# Editing a nanobody against A-type ATP synthase subunit F

Our target is subunit F of an archaeal A-type ATP synthase: MEIAVIGSQDFIVGFRLAGIRKVHETTSETIQDRIIQILESEDIGILVINMKEMERLPSALRERLEESSSPVVIPVGTEEGDMRDKVRRAIGVDLYKGA

Our starting nanobody, numbered sequentially along its chain, is: QVQLVESGGGLVQAGGSLRLSCAASGFTDSLRSMAWFRRAPGKEREFVAAILLRLRNTFYTDSVKGRFTISRDHAKNTVSLQMNSLRPEDTAVYYCAASRSPLSLYVAEAYDYWGQGTRVTVSA

Modelled complex:
């Protein structure tokens, strides 16, 4: 099982620094293809995505992600504290320790 | 090595319905997506709807959302487009397309295989 993180550069940089390998910068124009690629892949167990970007997806794709168990989708808000707590609880990674 | 044959086109009055079908034959196991495009007289080919064959998600251009439904019968290797509440601006030749990739669904150039097209005419 692997973890994937997608979002803007500002969103993903903390995850990259925390050592997550599958971290992908996306734009509004590329995010749908990246999500489809991740769903077609069977080796991603957890997908971390910015909550605001998830809400902007076509409704059928958003609903697919909301119901998904493989990957488990963790929508993370824009506030730093919310992101840190959600990620720590879900996958045991503290994005901001030791910096 | 994939052949696509469309059927179901015809003449219909505005507000009416048609169901288009696209039968795929040949080496269809490699396909990941199928789509409908249309070309109105004097216009370029435009995206209408797509379906992912593994994930089953569907996608529509804005002008047809709520009126058109793309669906797949896996046992028949057939993709259908149910077109309801038809308008004169839906008049076009409708083409079935298929791709070995699940990506770039809205871009005609991403599709590897194409049917010959079926004409839909919607009268006022």
């Amino acid at each position: 099982m692997e973890i994937a993180v997608i979002g803007s550069q500002d969103f993903i940089v903390g995850f990259r620094l925390a050592g997550i390998r599958k971290v992908h910068e996306t734009t509004s124009e590329t995010i749908q293809d990246r999500i489809i690629q991740i769903l077609e892949s069977e080796d991603i167990g957890i997908l971390v995505i910015n909550m605001k970007e998830m809400e902007r997806l076509p409704s059928a794709l958003r609903e697919r992600l909301e119901e998904s168990s493989s990957p488990v989708v963790i929508p993370v808000g824009t506030e730093e504290g919310d992101m840190r707590d959600k990620v720590r609880r879900a996958i045991g990674v503290d994005l901001y320790k030791g910096a | 090595q994939v052949q696509l044959v469309e059927s179901g086109g015809g003449l219909v009055q505005a507000g009416g319905s048609l169901r288009l079908s696209c039968a795929a034959s040949g080496f269809t196991d490699s396909l990941r997506s199928m789509a409908w495009f249309r070309r109105a007289p004097g216009k370029e080919r435009e995206f209408v709807a797509a379906i992912l064959l593994r994930l089953r998600n569907t996608f529509y251009t804005d002008s047809v959302k709520g009126r058109f439904t793309i669906s797949r019968d896996h046992a028949k290797n057939t993709v259908s487009l149910q077109m309801n509440s038809l308008r004169p601006e839906d008049t076009a030749v409708y083409y079935c397309a298929a791709s070995r990739s699940p990506l770039s669904l809205y871009v005609a150039e991403a599709y590897d295989y194409w049917g010959q097209g079926t004409r839909v005419t919607v009268s006022a």

The structures here are computed, so take every effect on binding as a prediction, not a measurement.

## Y106L

We begin in the binder's CDR3, where Tyr106 lies against the target's Gln32 and hydrogen-bonds to it. Y106L puts leucine there, and the prediction is a much worse binder.

The variant finds no reliable placement on the target. Leucine has neither ring nor hydroxyl, so it probably replaces neither interaction. The starting design remains our baseline, the best so far, on which each round builds.

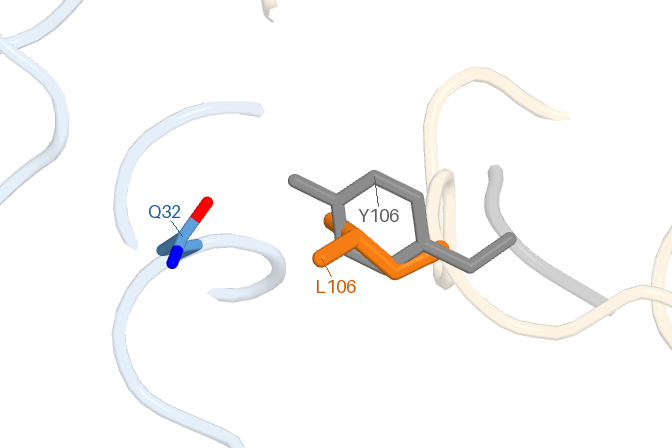
Y106L beside target Gln32, with the old side chain gray, the new one orange and the target blue. These views use one predicted model apiece and draw its polar contacts as dashes; the text follows the consensus of the predictions, so the two can differ.

## Y106N

Y106N swaps the same tyrosine, partner of target Gln32, for a small amide. It would seem that this leaves predicted affinity lower.

Asn106 makes no lasting contact with the target. It can form hydrogen bonds, but may be too short to reach this partner. We keep tyrosine.

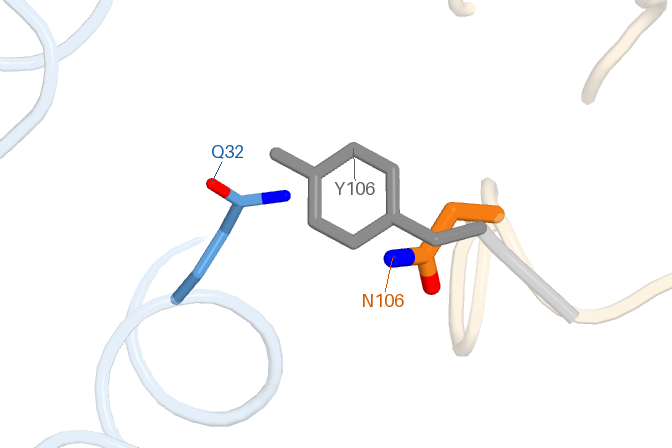
Y106N beside target Gln32.

## L55Y

In CDR2, Leu55 nestles against the target's Leu39, Glu40 and Arg64, and its backbone hydrogen-bonds to that arginine. L55Y introduces an aromatic ring. The modelled interface is likely far worse than the baseline's.

No dependable binding mode emerges. Perhaps this spot fits leucine's shape too closely to accept a substitute, and Leu55 stays.

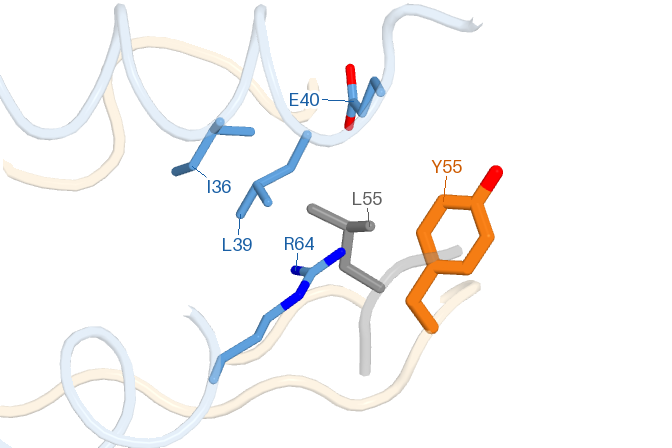
L55Y among target Ile36, Leu39, Glu40 and Arg64.

## L103N

Leu103 in CDR3 covers Asp33, Ile36 and Gln37 on a target helix. L103N makes it polar at a similar size. Note the result: predicted binding goes down sharply.

The complex becomes too uncertain to read. A plausible cause is the loss of hydrophobic cover over Ile36, and we drop the edit.

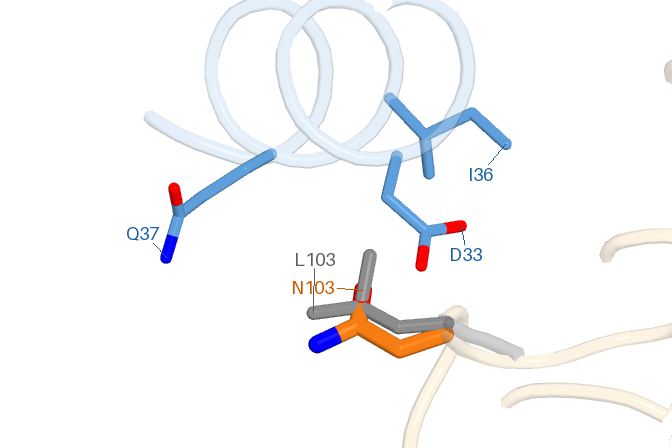
L103N overlaid on the baseline pose, near target Asp33, Ile36 and Gln37.

## R32N and L55H

R32N replaces a CDR1 arginine that forms a salt bridge with target Glu40, while L55H puts histidine where leucine meets target Leu39, Glu40 and Arg64. Predicted binding after this pair is, tentatively, much reduced.

We get no trustworthy arrangement of the chains. The lost charge, the altered packing or both could be responsible, and neither edit is kept.

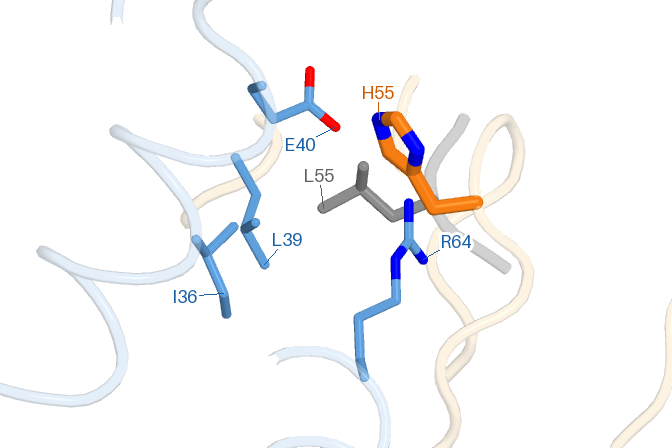
L55H overlaid on the baseline pose, near target Ile36, Leu39, Glu40 and Arg64.

## T58A

Thr58 in CDR2 only grazes the target's Ala60, and T58A trims it to a methyl group. By prediction, this is probably a better binder.

Ala58 makes the same glancing contact, so the contacts don't explain the gain. T58A joins the baseline.

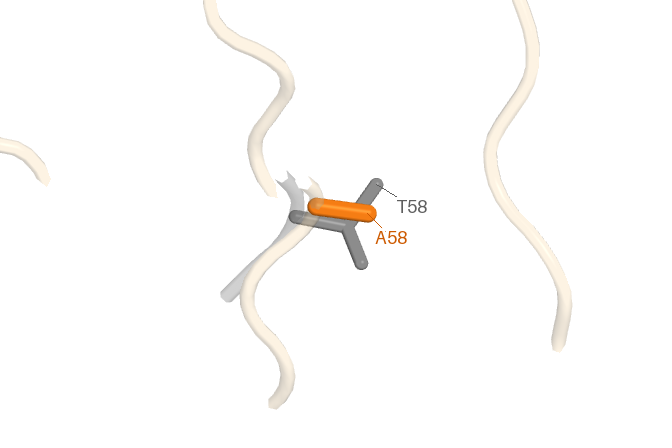
T58A, with no target residue close enough to be drawn.

## N57Q

Next door, the binder's Asn57 hydrogen-bonds to target Arg64 and to the backbone of target Ala60. N57Q lengthens it by one carbon. This would seem to leave computed affinity higher.

Gln57 keeps the bond to Arg64 and trades the other for packing against target Leu61. Elsewhere, binder Phe59 gains contact with target Ile36, while binder Ser104 loses a hydrogen bond to target Asp33. The added nonpolar contact may outweigh those losses, and we carry N57Q forward.

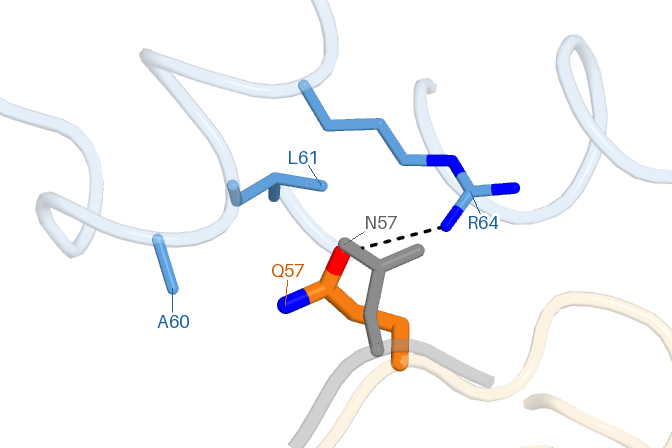
N57Q with target Ala60, Leu61 and Arg64.

## P102Y and Y106H

In CDR3, P102Y replaces the proline resting on target Ile36 and Glu40, and Y106H replaces the tyrosine bonded to target Gln32. Against the baseline, the predicted interface is likely much poorer.

The nanobody has no convincing position. Tyrosine could crowd the helix, and histidine could fall short of Gln32, but we cannot separate the two. Both are set aside.

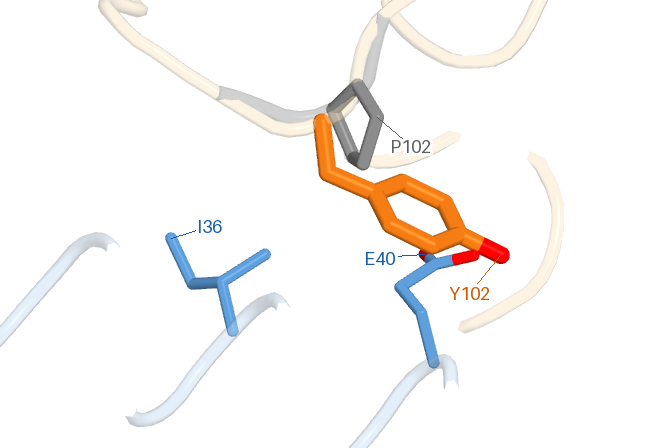
P102Y overlaid on the baseline pose, near target Ile36 and Glu40.

## S104N

Ser104 in CDR3 still hydrogen-bonds to target Asp33 through its own backbone. S104N gives it an amide side chain, and we note that expected binding stays about level.

Asn104 makes the same backbone bond, which presumably explains why the swap matters so little. The baseline keeps serine.

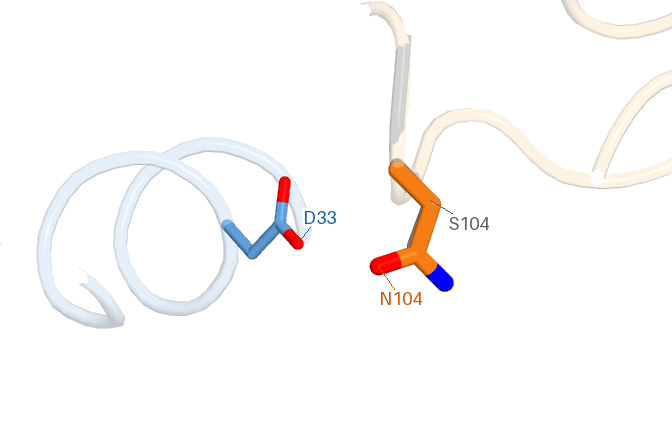
S104N beside target Asp33.

## L52V

Leu52 in CDR2 leans on target Ile36, and L52V shortens it. Modelled binding afterward is, tentatively, about unchanged.

Val52 still meets Ile36 and also touches target Glu40. A smaller branched hydrophobe apparently does the same job, but with no clear gain we stay with leucine.

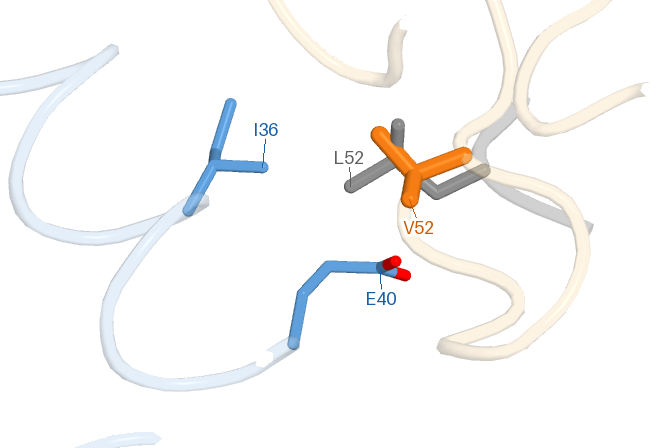
L52V with target Ile36 and Glu40.

## F59Y

Phe59 in CDR2 sits against target Gln32 and Ile36. F59Y adds a hydroxyl to its ring. The computed verdict is probably a far worse binder.

There is no reliable complex to inspect. The hydroxyl may lack room, or be buried without a hydrogen-bond partner. Phenylalanine stays.

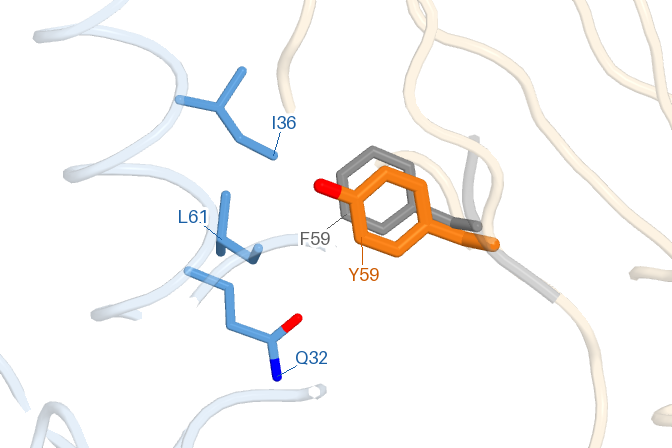
F59Y among target Gln32, Ile36 and Leu61.

## L52M and L55M

L52M and L55M turn two CDR2 leucines into methionines, the first at target Ile36, the second at target Leu39, Glu40 and Arg64. Together they appear to leave predicted affinity far lower.

The binding mode is unresolved. Both residues remain hydrophobic, which suggests that shape matters too, though we cannot blame either edit alone. The baseline stands.

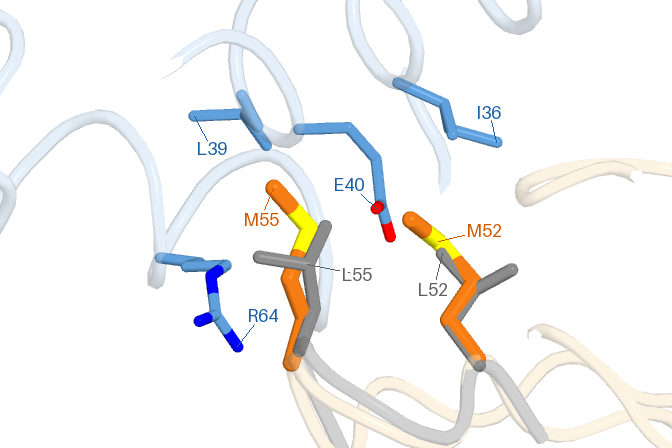
L52M and L55M overlaid on the baseline pose, near target Ile36, Leu39, Glu40 and Arg64.

## L52A and Q57L

L52A cuts back the leucine touching target Ile36, while Q57L replaces the glutamine that meets target Leu61 and bonds to Arg64. The modelled interface likely falls far below the baseline's.

No placement is dependable. Alanine may be too small for the contact that valine preserved, but this round does not isolate it from the change at position 57. We discard the pair.

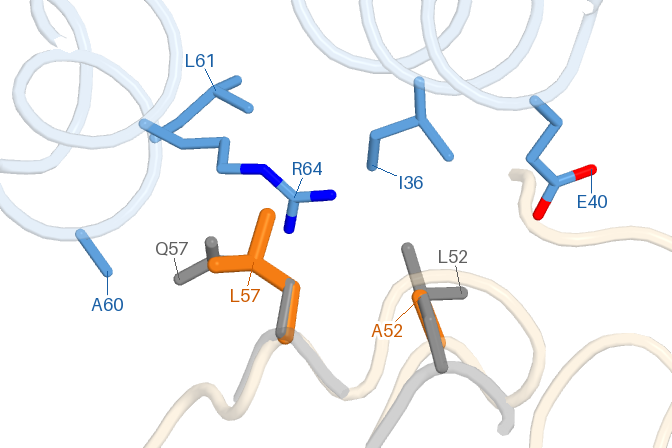
L52A and Q57L with target Ile36, Glu40, Ala60, Leu61 and Arg64.

## P102A

P102A removes the ring of the binder's Pro102, which contacts target Ile36 and Glu40. Here predicted binding goes down steeply.

Ala102 still touches Glu40 but loses Ile36. Proline probably supplies both a nonpolar contact and a useful loop shape, so we retain it.

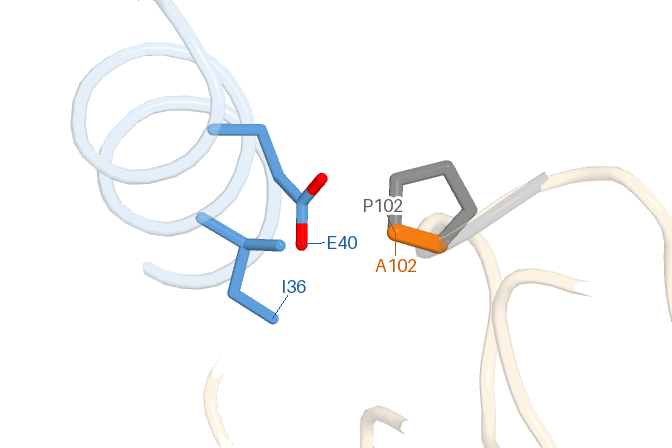
P102A with target Ile36 and Glu40.

## P102G and Y106Q

P102G puts glycine in place of that proline on target Ile36 and Glu40, and Y106Q puts glutamine in place of the tyrosine on target Gln32. Our tentative prediction for binding: reduced.

Gly102 only brushes Ile36, and Gln106 has no stable partner. However, binder Leu105 now reaches Ile36, and binder Arg54 and Ser104 gain hydrogen bonds to the target's Leu39 backbone and Asp33, respectively. That rearrangement may be why the loss is milder than with P102A. Neither edit goes forward.

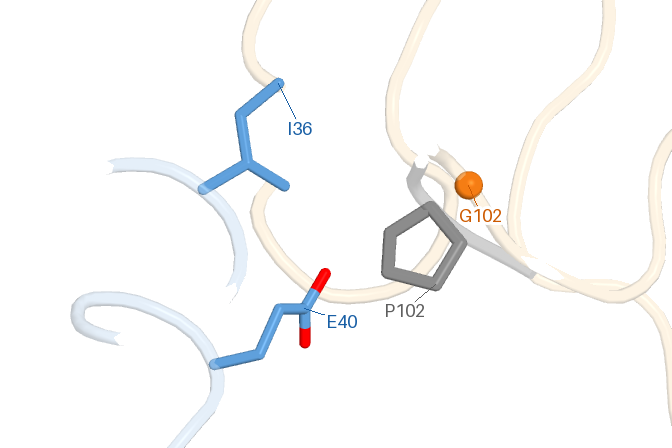
P102G with target Ile36 and Glu40.

## L52H and L103A

Both of these binder leucines touch target Ile36, and Leu103 also meets Asp33 and Gln37. L52H brings in a polar ring, and L103A leaves a methyl group. The expected result is a much weaker binder.

The chains settle into no credible arrangement. Disturbing two contacts on Ile36 is a reasonable explanation, though each edit's share is unknown. Both leucines stay.

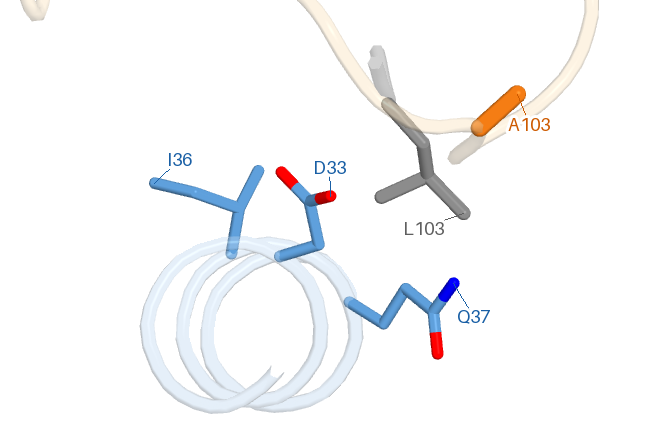
L103A with target Asp33, Ile36 and Gln37.

## Q57L and A58P

Q57L again replaces the glutamine contacting target Leu61 and Arg64. This time it comes with A58P, at a CDR2 alanine with no consistent target contact. It would seem that the pair leaves predicted affinity higher.

Leu57 lies against target Ala60 and Arg64, and the new proline also meets Ala60. Binder Phe59 gains contact with the target's own Pro58, while binder Leu55 loses its packing against Arg64.

Proline may stiffen the loop in a shape that presents this nonpolar surface, although neither edit is tested alone. Both enter the baseline.

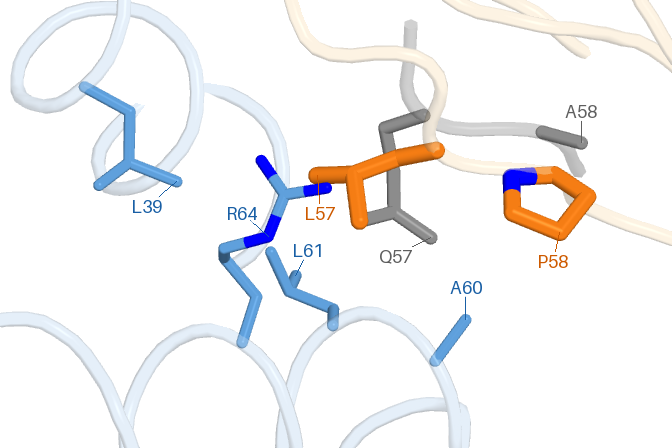
Q57L and A58P with target Leu39, Ala60, Leu61 and Arg64.

## L55K

The binder's Leu55 now rests on target Leu39 and Glu40, with its backbone still bonded to Arg64. L55K introduces a positive charge. The computed interface is likely far worse than the baseline's.

Lysine's contacts cannot be assigned reliably. Although Glu40 is nearby, a charge between Leu39 and Arg64 is probably a poor substitute for leucine's fit. We leave the baseline as it is.

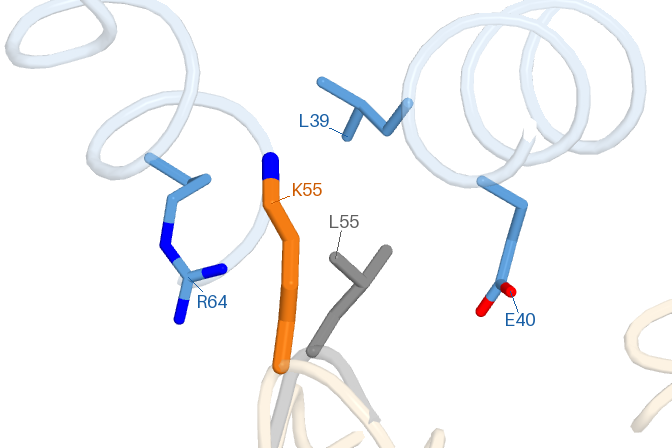
L55K overlaid on the baseline pose, near target Leu39, Glu40 and Arg64.

## The resulting design

The best design of the series is: QVQLVESGGGLVQAGGSLRLSCAASGFTDSLRSMAWFRRAPGKEREFVAAILLRLRLPFYTDSVKGRFTISRDHAKNTVSLQMNSLRPEDTAVYYCAASRSPLSLYVAEAYDYWGQGTRVTVSA

It differs from the start by N57L and T58P, reached by way of Gln57 and Ala58. It is predicted to bind far better than the start, and its interface is modelled with confidence.

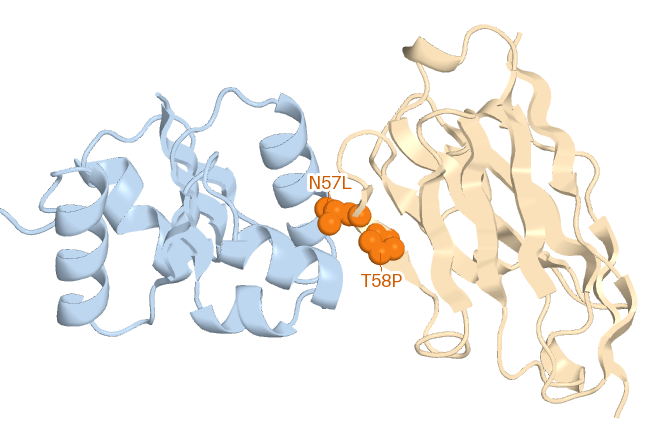
The whole final complex, with the target pale blue, the binder pale orange and the changed side chains, Leu57 and Pro58, as orange spheres.

## What this target wants

The predictions favor close-fitting nonpolar cover for the target helix around Ile36, supplied by the binder's Leu52, Pro102 and Leu103. Valine also serves at 52. Binder position 55 prefers leucine, against target Leu39 and Glu40. At target Gln32, the favored partners are two aromatics, Phe59 and the hydrogen-bonding Tyr106. Near target Ala60 and Arg64, the favored combination is Leu57 with Pro58.

Polar contacts complete the modelled interface. Binder Arg54 forms salt bridges with target Glu40 and Glu42, though no round tests it. Position 104 bonds to target Asp33 through its backbone and accepts serine or asparagine.

The predictions argue against tyrosine or lysine at 55, a hydroxyl on Phe59, alanine at 102, asparagine at 103, and leucine or asparagine at 106. They favor preserving that snug core and seeking gains beside it, at binder positions 57 and 58.